Side-chain replacements in a minibinder against peptidase C15

The target was peptidase C15 from Cyanobacteriota: MTIPFLLTSFTTWKPHQNSNSSDDLLERMGQYYPHPERLSLLRKLPVDSQQAIAQTLFNLHSTQPAWVLCCGMAENRDRLSIESNATQKDKILRPAIDLKLLIGGLDRVYISDYAGRFVCEDLYYGVLQEINTLNLPTRALFIHVPILRPDNEKAIINSFIEILHRLECQ

The starting binder had the sequence: MDEQDKRMIEKLVEQQWRLFGGEVSEEEFERMARGLSYFSKEVALEALEEIKKRYPDNPEFQRFLDALIKFVRER

A model of the two together, with the target as the first chain:
């Protein structure tokens, strides 16, 4: 059976970080998502572009998911954000989905046009590039996750679950 | 360094072998071979040889692993 979602998260990369919010979100998804059998969780990817891409693509080919949602921490954002593109040098790759339609009516999710730096953008680009080069049916998004706190965690988890629901209806 | 990658390869190859049910289609082989291509030859070969040590009494798995090893060596 084909699994609908491969979800990825990163590990920490600086000494002051107790956790990575992308991995905190994936942990919560393992605990609270109503259908855990529909998720493949690739948690705590190394913060190294080559290793993150290699591990993600191996999992993508092995499990052949309908969707890959790569998640990264955004320490300076306050809501979930979905990245509209990944850029390397002069080349821009975009997800094969109407993001405005996807997040319509979700006040706590927005579209970002800046995937940040280095590893997050490299991973997103690498996954989109593989899909395009091989004409794979899998589609991919990158989602940045704000720091989870007791006062925002439930809203963020619920927003993420709603995104998954909408993606399954595609 | 490379140890996380080796453990990932070992885990996925073992899981996929169990799902194959003892027979491997050309498509299934190609997916595994492609997945291994994202790692260095050294890391992939070390992981595959480690799996072979764990399952000495499974000739079908040994043949599958040998085919993957040949693919990795020849690319």
């Amino acid at each position: 059976m084909t699994i609908p979602f491969l979800l990825t998260s990163f590990t920490t990369w600086k000494p002051h970080q107790n956790s990575n919010s992308s991995d905190d979100l994936l942990e919560r998804m393992g605990q609270y998502y109503p259908h855990p059998e529909r998720l493949s969780l690739l948690r705590k990817l190394p913060v190294d572009s080559q290793q993150a891409i290699a591990q993600t693509l191996f999992n993508l080919h092995s499990t052949q998911p309908a969707w890959v949602l790569c998640c990264g921490m955004a320490e300076n954002r306050d809501r979930l954000s979905i990245e509209s593109n990944a850029t390397q040098k002069d080349k821009i790759l975009r997800p094969a989905i109407d993001l405005k339609l996807l997040i319509g009516g979700l006040d706590r999710v927005y579209i970002s046009d800046y995937a940040g730096r280095f590893v997050c953008e490299d991973l997103y680009y690498g996954v989109l590039q593989e899909i395009n080069t091989l004409n794979l049916p899998t589609r991919a998004l990158f989602i940045h996750v704000p720091i989870l706190r007791p006062d925002n965690e439930k809203a963020i988890i619920n927003s993420f679950i709603e995104i998954l629901h909408r993606l399954e209806c595609q | 360094m490379d140890e996380q990658d080796k453990r990932m390869i070992e885990k996925l190859v073992e899981q996929q072998w169990r799902l194959f049910g003892g027979e491997v289609s050309e498509e299934e082989f190609e997916r595994m071979a492609r997945g291994l291509s994202y790692f260095s030859k050294e890391v992939a070969l070390e992981a595959l040889e480690e799996i072979k040590k764990r399952y000495p009494d499974n000739p079908e798995f040994q043949r599958f692993l040998d085919a993957l090893i040949k693919f990795v060596r020849e690319r």

All structures and binding effects described here were computed, and none was measured.

1. The binder bearing G35→L was predicted to stick to the target less well than its parent, the starting design. G35, in the binder's second helix, had just grazed target F58, and the mutant could not be placed reliably on the target. Glycine has no side chain, so leucine probably added bulk where the two proteins left little room.

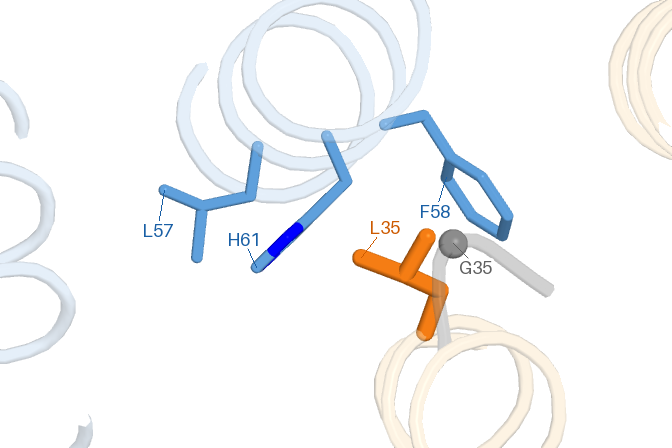
G35→L beside target L57, F58 and H61, with the old residue in gray, the new one in orange and target residues in blue. The close-ups each come from a single predicted structure, whose polar contacts are dashed; some don't hold up in repeat predictions, and the text doesn't count them.

2. The D5→N/L12→V/E26→Q/S37→T mutant gained predicted affinity and became the parent. In the first helix, N5 kept the aspartate's hydrogen bonds to target Q51 and Q55, so these needed no negative charge. The shorter V12 still lay against target F58 but no longer reached N59. Positions 26 and 37 made no lasting contact before or after. Elsewhere, binder Q16 gained a hydrogen bond to the backbone of target S62. No single replacement could be credited.

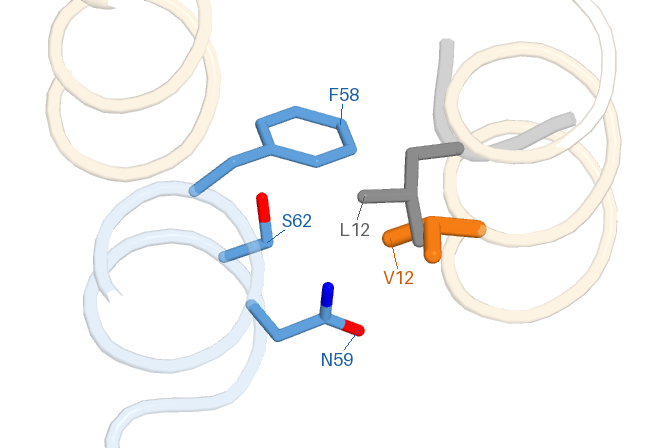
L12→V with target F58, N59 and S62.

3. By the calculation, Q4→M/F39→Y was a large loss for binding, and the parent was retained. Binder Q4 had only brushed target K44, P46 and Q55, whereas F39, in the loop after the second helix, had rested on target A54, Q55 and F58. The mutant had no dependable bound structure. Tyrosine's hydroxyl may have fitted poorly into this largely nonpolar patch, although Q4→M could also have been responsible.

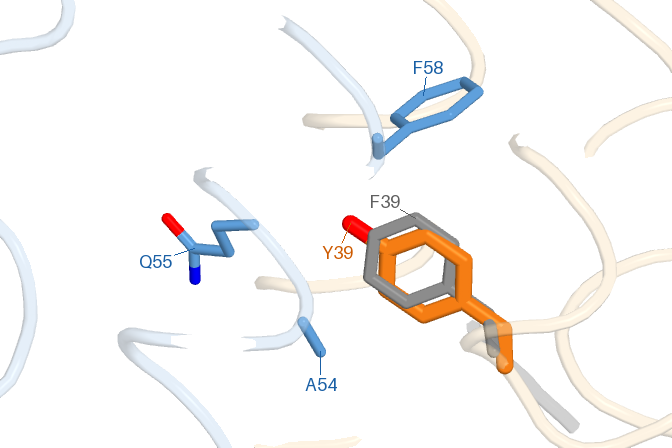
F39→Y with target A54, Q55 and F58.

4. After W17→F/M32→F, the binder was expected to hold the target more tightly than the parent did, and both replacements were carried forward. Position 17 made no sustained contact with either side chain. In the second helix, M32 had touched target S62, and F32 reached F58 as well, while binder R31 gained contacts with target H61 and L136. Added aromatic packing was a plausible benefit, but it could not be separated from any effect of F17 within the binder.

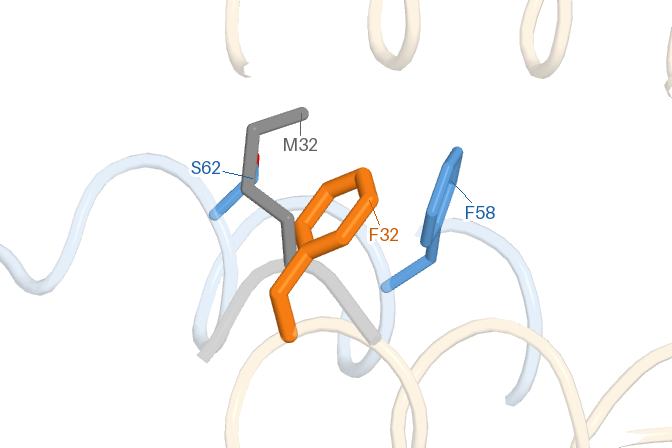
M32→F with target F58 and S62.

5. The binder bearing N5→D/R31→N was predicted to stick far less well than the parent and was discarded. Binder N5 had hydrogen-bonded to target Q51 and Q55. R31, in the second helix, had hydrogen-bonded to target H61 and lain along H61, Q64 and L136. No trustworthy complex emerged. Since aspartate at position 5 had made the same bonds in the starting design, the likelier cause was the exchange of a long, positive arginine for a short, neutral asparagine.

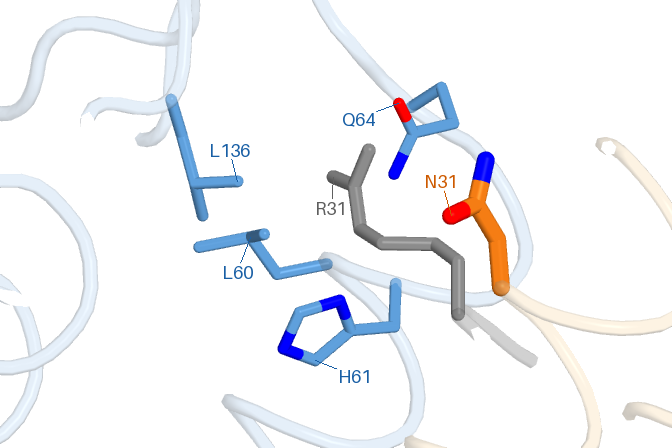
R31→N with target L60, H61, Q64 and L136.

6. The M8→N/Q16→N/R34→M/G35→K mutant lost much of its predicted affinity, and the parent stood. Binder M8 had covered target Q55 and F58, and R34 had formed a salt bridge with target E130 while touching L134. Binder Q16 had lightly met target S62, as G35 had F58 and H61. The mutant's placement was uncertain. Lost nonpolar surface, the missing charge at position 34 and crowding at position 35 were all possible causes.

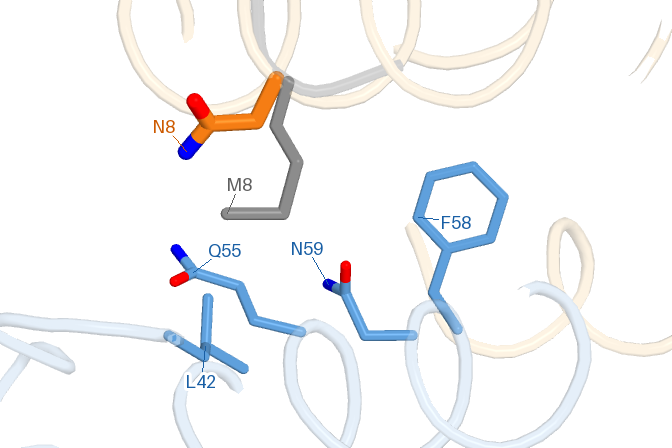
M8→N, laid onto the parent's pose, with target L42, Q55, F58 and N59.

7. In the model, Q62→V was a large loss for binding, and it was not kept. This binder position lay in the fourth helix, where neither side chain made lasting contact with the target. Binder R31 slipped off target L136 and Y38 stopped packing against target E130, but the contacts did not explain so large a drop. Valine is poorly suited to helices and might have disturbed the binder's own fold.

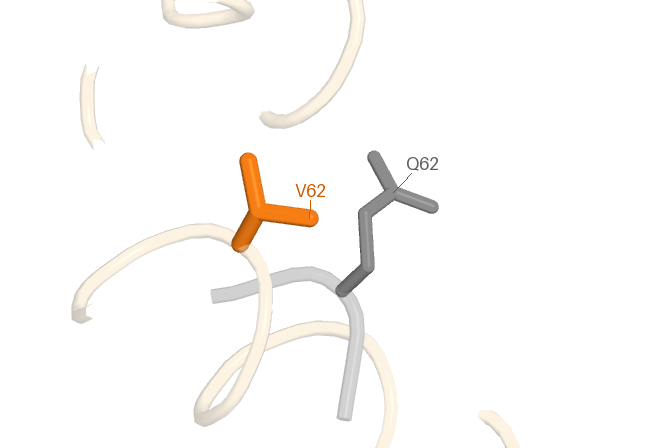
Q62→V in the binder, with no target residue near enough to be drawn.

8. After M1→I/E28→A, the binder was predicted to hold on more loosely, so the parent was unchanged. At the binder's amino terminus, I1 touched target P46 and Q51 just as methionine had. Position 28, in the second helix, stayed out of steady contact. Binder R31 left target H61 and L136 for a hydrogen bond to Q64, while binder R34 and Y38 gained contact with H61. These exchanges offered no clear reason for the decline.

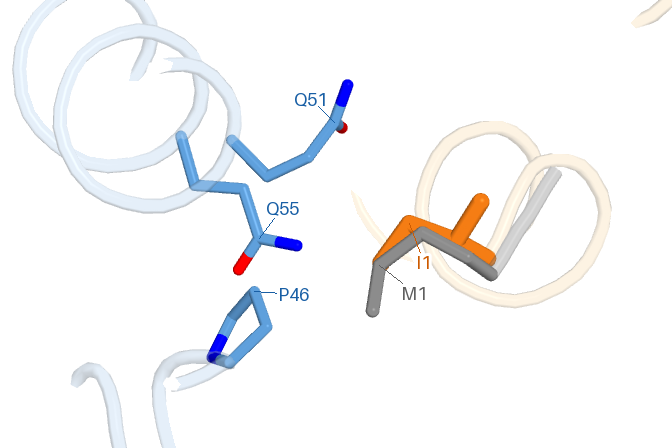
M1→I with target P46, Q51 and Q55.

9. The binder bearing I9→A/F32→L was expected to stick less well than the parent and was set aside. In the first helix, I9 had pressed against target F58, a contact that alanine lost. L32 still met F58 but lacked the phenylalanine's contact with target S62. The binder also shifted: its M1 and N5 lost their hold on target Q51, while its Q4 and M8 reached Q50. Alanine may have been too small to brace the helix against F58, though neither replacement was tested alone.

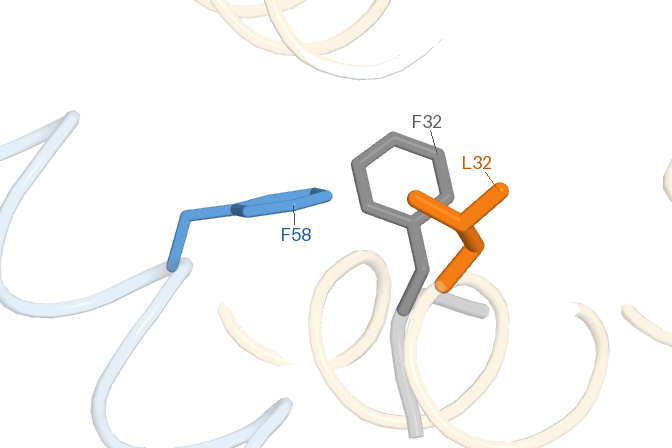
F32→L with target F58, the old binder laid onto the new pose.

10. The M8→F/E28→R/G35→V/F39→M mutant suffered a large fall in predicted affinity and was dropped. Binder M8, G35 and F39 had all bordered target F58, whereas E28 had made no persistent contact. No reliable arrangement of the complex was found. A rigid ring at position 8 or a branched side chain at position 35 could have crowded F58. Every bulkier residue tried in place of G35 had so far appeared in a poorer design.

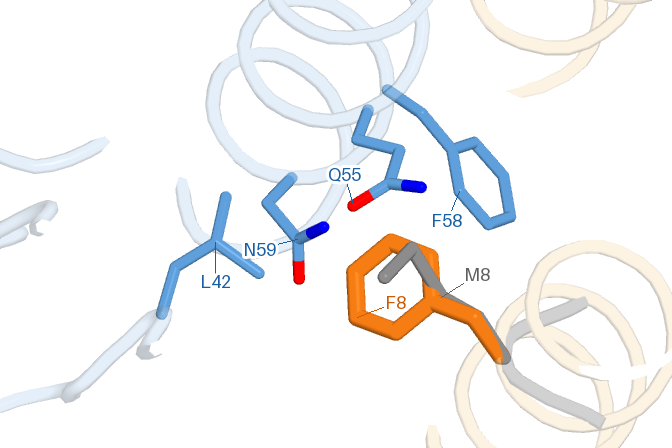
M8→F, laid onto the parent's pose, with target L42, Q55, F58 and N59.

11. As computed, F39→M alone was a gain for binding, and this mutant became the parent. Methionine kept the contacts with target A54 and F58 and gave up the one with Q55. Its flexible, nonpolar chain perhaps fitted this patch more easily than a ring. Binder Q16 also reached target T63, and R31 moved from target H61 to a hydrogen bond with Q64. The result suggested that the preceding mutant had suffered from its other replacements.

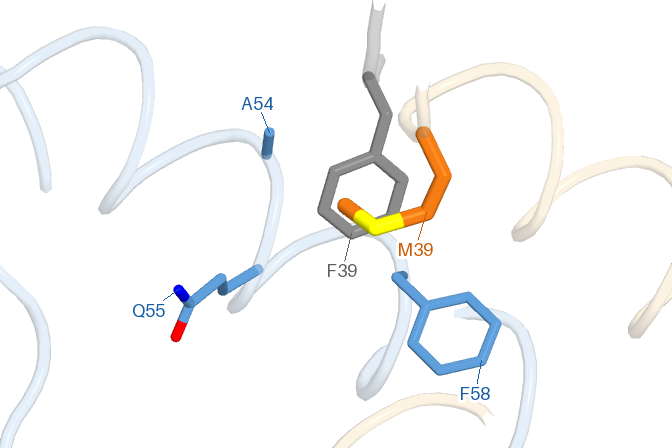
F39→M with target A54, Q55 and F58.

12. After M8→Q, the binder was predicted to hold on far more loosely, and methionine was retained. M8, in the first helix, had lain across target Q55 and F58, but glutamine touched only target L42. The two side chains are similar in length, so the polar amide was probably a poor partner for the F58 ring. Together with the mutants carrying asparagine and phenylalanine here, this pointed to a need for a side chain both nonpolar and flexible.

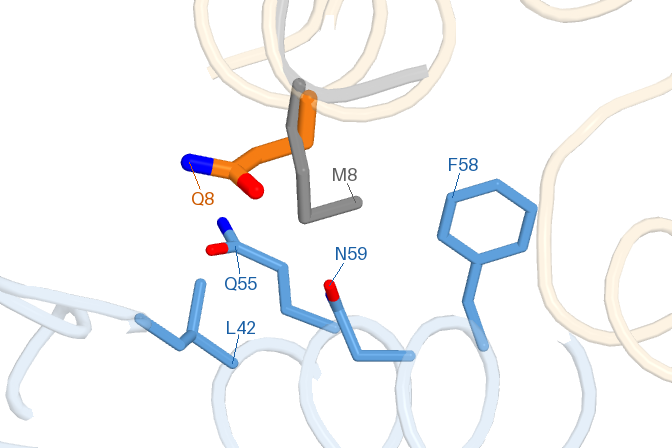
M8→Q with target L42, Q55, F58 and N59.

13. The binder bearing I9→V was expected to stick about as well as the parent, which kept its isoleucine. Valine, smaller by one carbon, preserved the contact with target F58 that alanine had lost. A branched, nonpolar side chain of either size appeared sufficient.

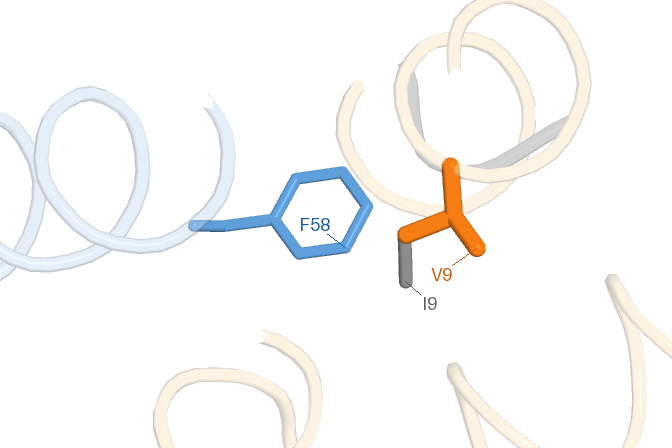
I9→V with target F58.

14. The M1→Q/Q15→F/R31→S/R34→L mutant lost a great deal of predicted affinity and was not pursued. Binder M1 had rested on target P46 and Q51, while Q15 had no regular partner. Binder R31 had hydrogen-bonded to target Q64, and R34 had lain against target H61 and L134. The mutant's position on the target was left unresolved. Serine and leucine lack arginine's reach and charge, a plausible cause, although neither arginine was ever replaced alone.

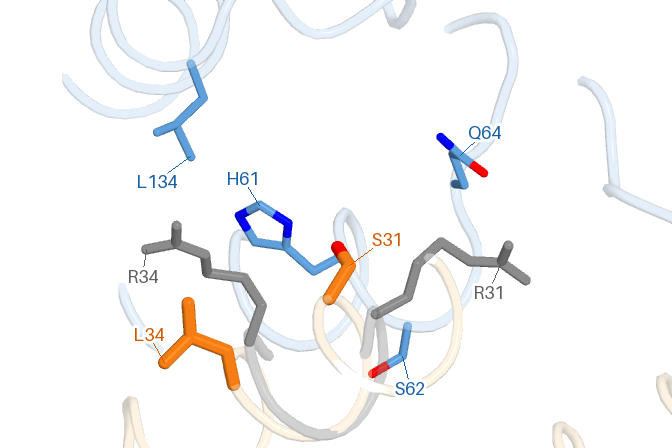
R31→S/R34→L, laid onto the parent's pose, with target H61, S62, Q64 and L134.

15. By the prediction, K11→R/F32→L was a gain for binding, and both replacements were kept. In the first helix, K11 had skimmed target L41, whereas R11 made no lasting contact. F32 by now touched only target S62, and leucine did the same. Elsewhere, binder Q16 regained its hydrogen bond to the backbone of target S62 and binder L19 reached target I3, although binder N5 lost its bond to target Q51. The credit could not be divided, but position 32 evidently did not require a ring, which made I9→A the likelier cause of the decline in mutant 9.

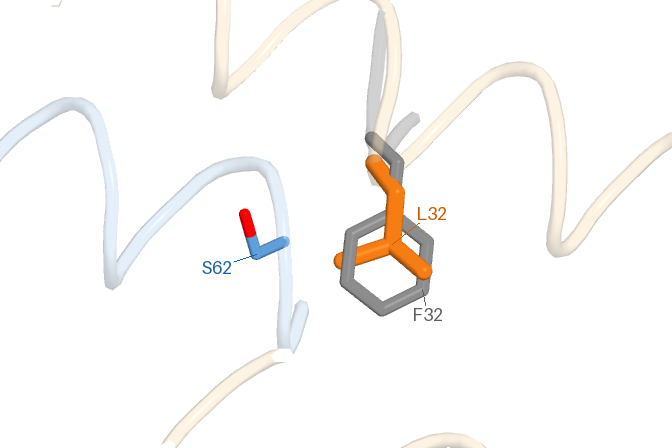
F32→L with target S62.

This last mutant was the best design overall, predicted to bind far better than the starting binder and with a confidently modelled interface. It carried D5→N/K11→R/L12→V/W17→F/E26→Q/M32→L/S37→T/F39→M.

Its sequence was: MDEQNKRMIERVVEQQFRLFGGEVSQEEFERLARGLTYMSKEVALEALEEIKKRYPDNPEFQRFLDALIKFVRER

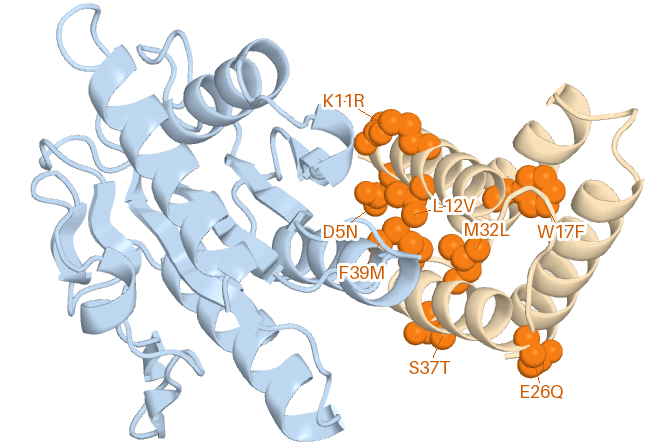
The final complex, with the target in pale blue, the binder in pale orange and the side chains that differ from the start as orange spheres.

The predictions favored a binder that surrounded target F58 with nonpolar side chains, supplied by M8, I9, V12, L36 and M39. Flexible methionine suited position 8 and outperformed phenylalanine at position 39, while isoleucine or valine served at position 9. Beside this patch, binder L32 met target S62, and binder Y38, which was never varied, lay against target A54, L57 and H61 and hydrogen-bonded to E130.

Around the rim, the favored design offered polar partners. Binder N5 hydrogen-bonded to target Q55, and binder Q4 and Q16 to the backbone of target K44 and S62, respectively. The long arginines at binder positions 31 and 34 reached target Q64 and H61, and both seemed worth keeping.

The predictions argued most directly against bulk at binder position 35, a polar side chain at position 8 and valine at position 62, even though the last lay away from the interface. On weaker evidence, from combined replacements only, they also disfavored a ring at position 8, alanine at position 9, tyrosine at position 39 and shorter residues in place of R31 or R34.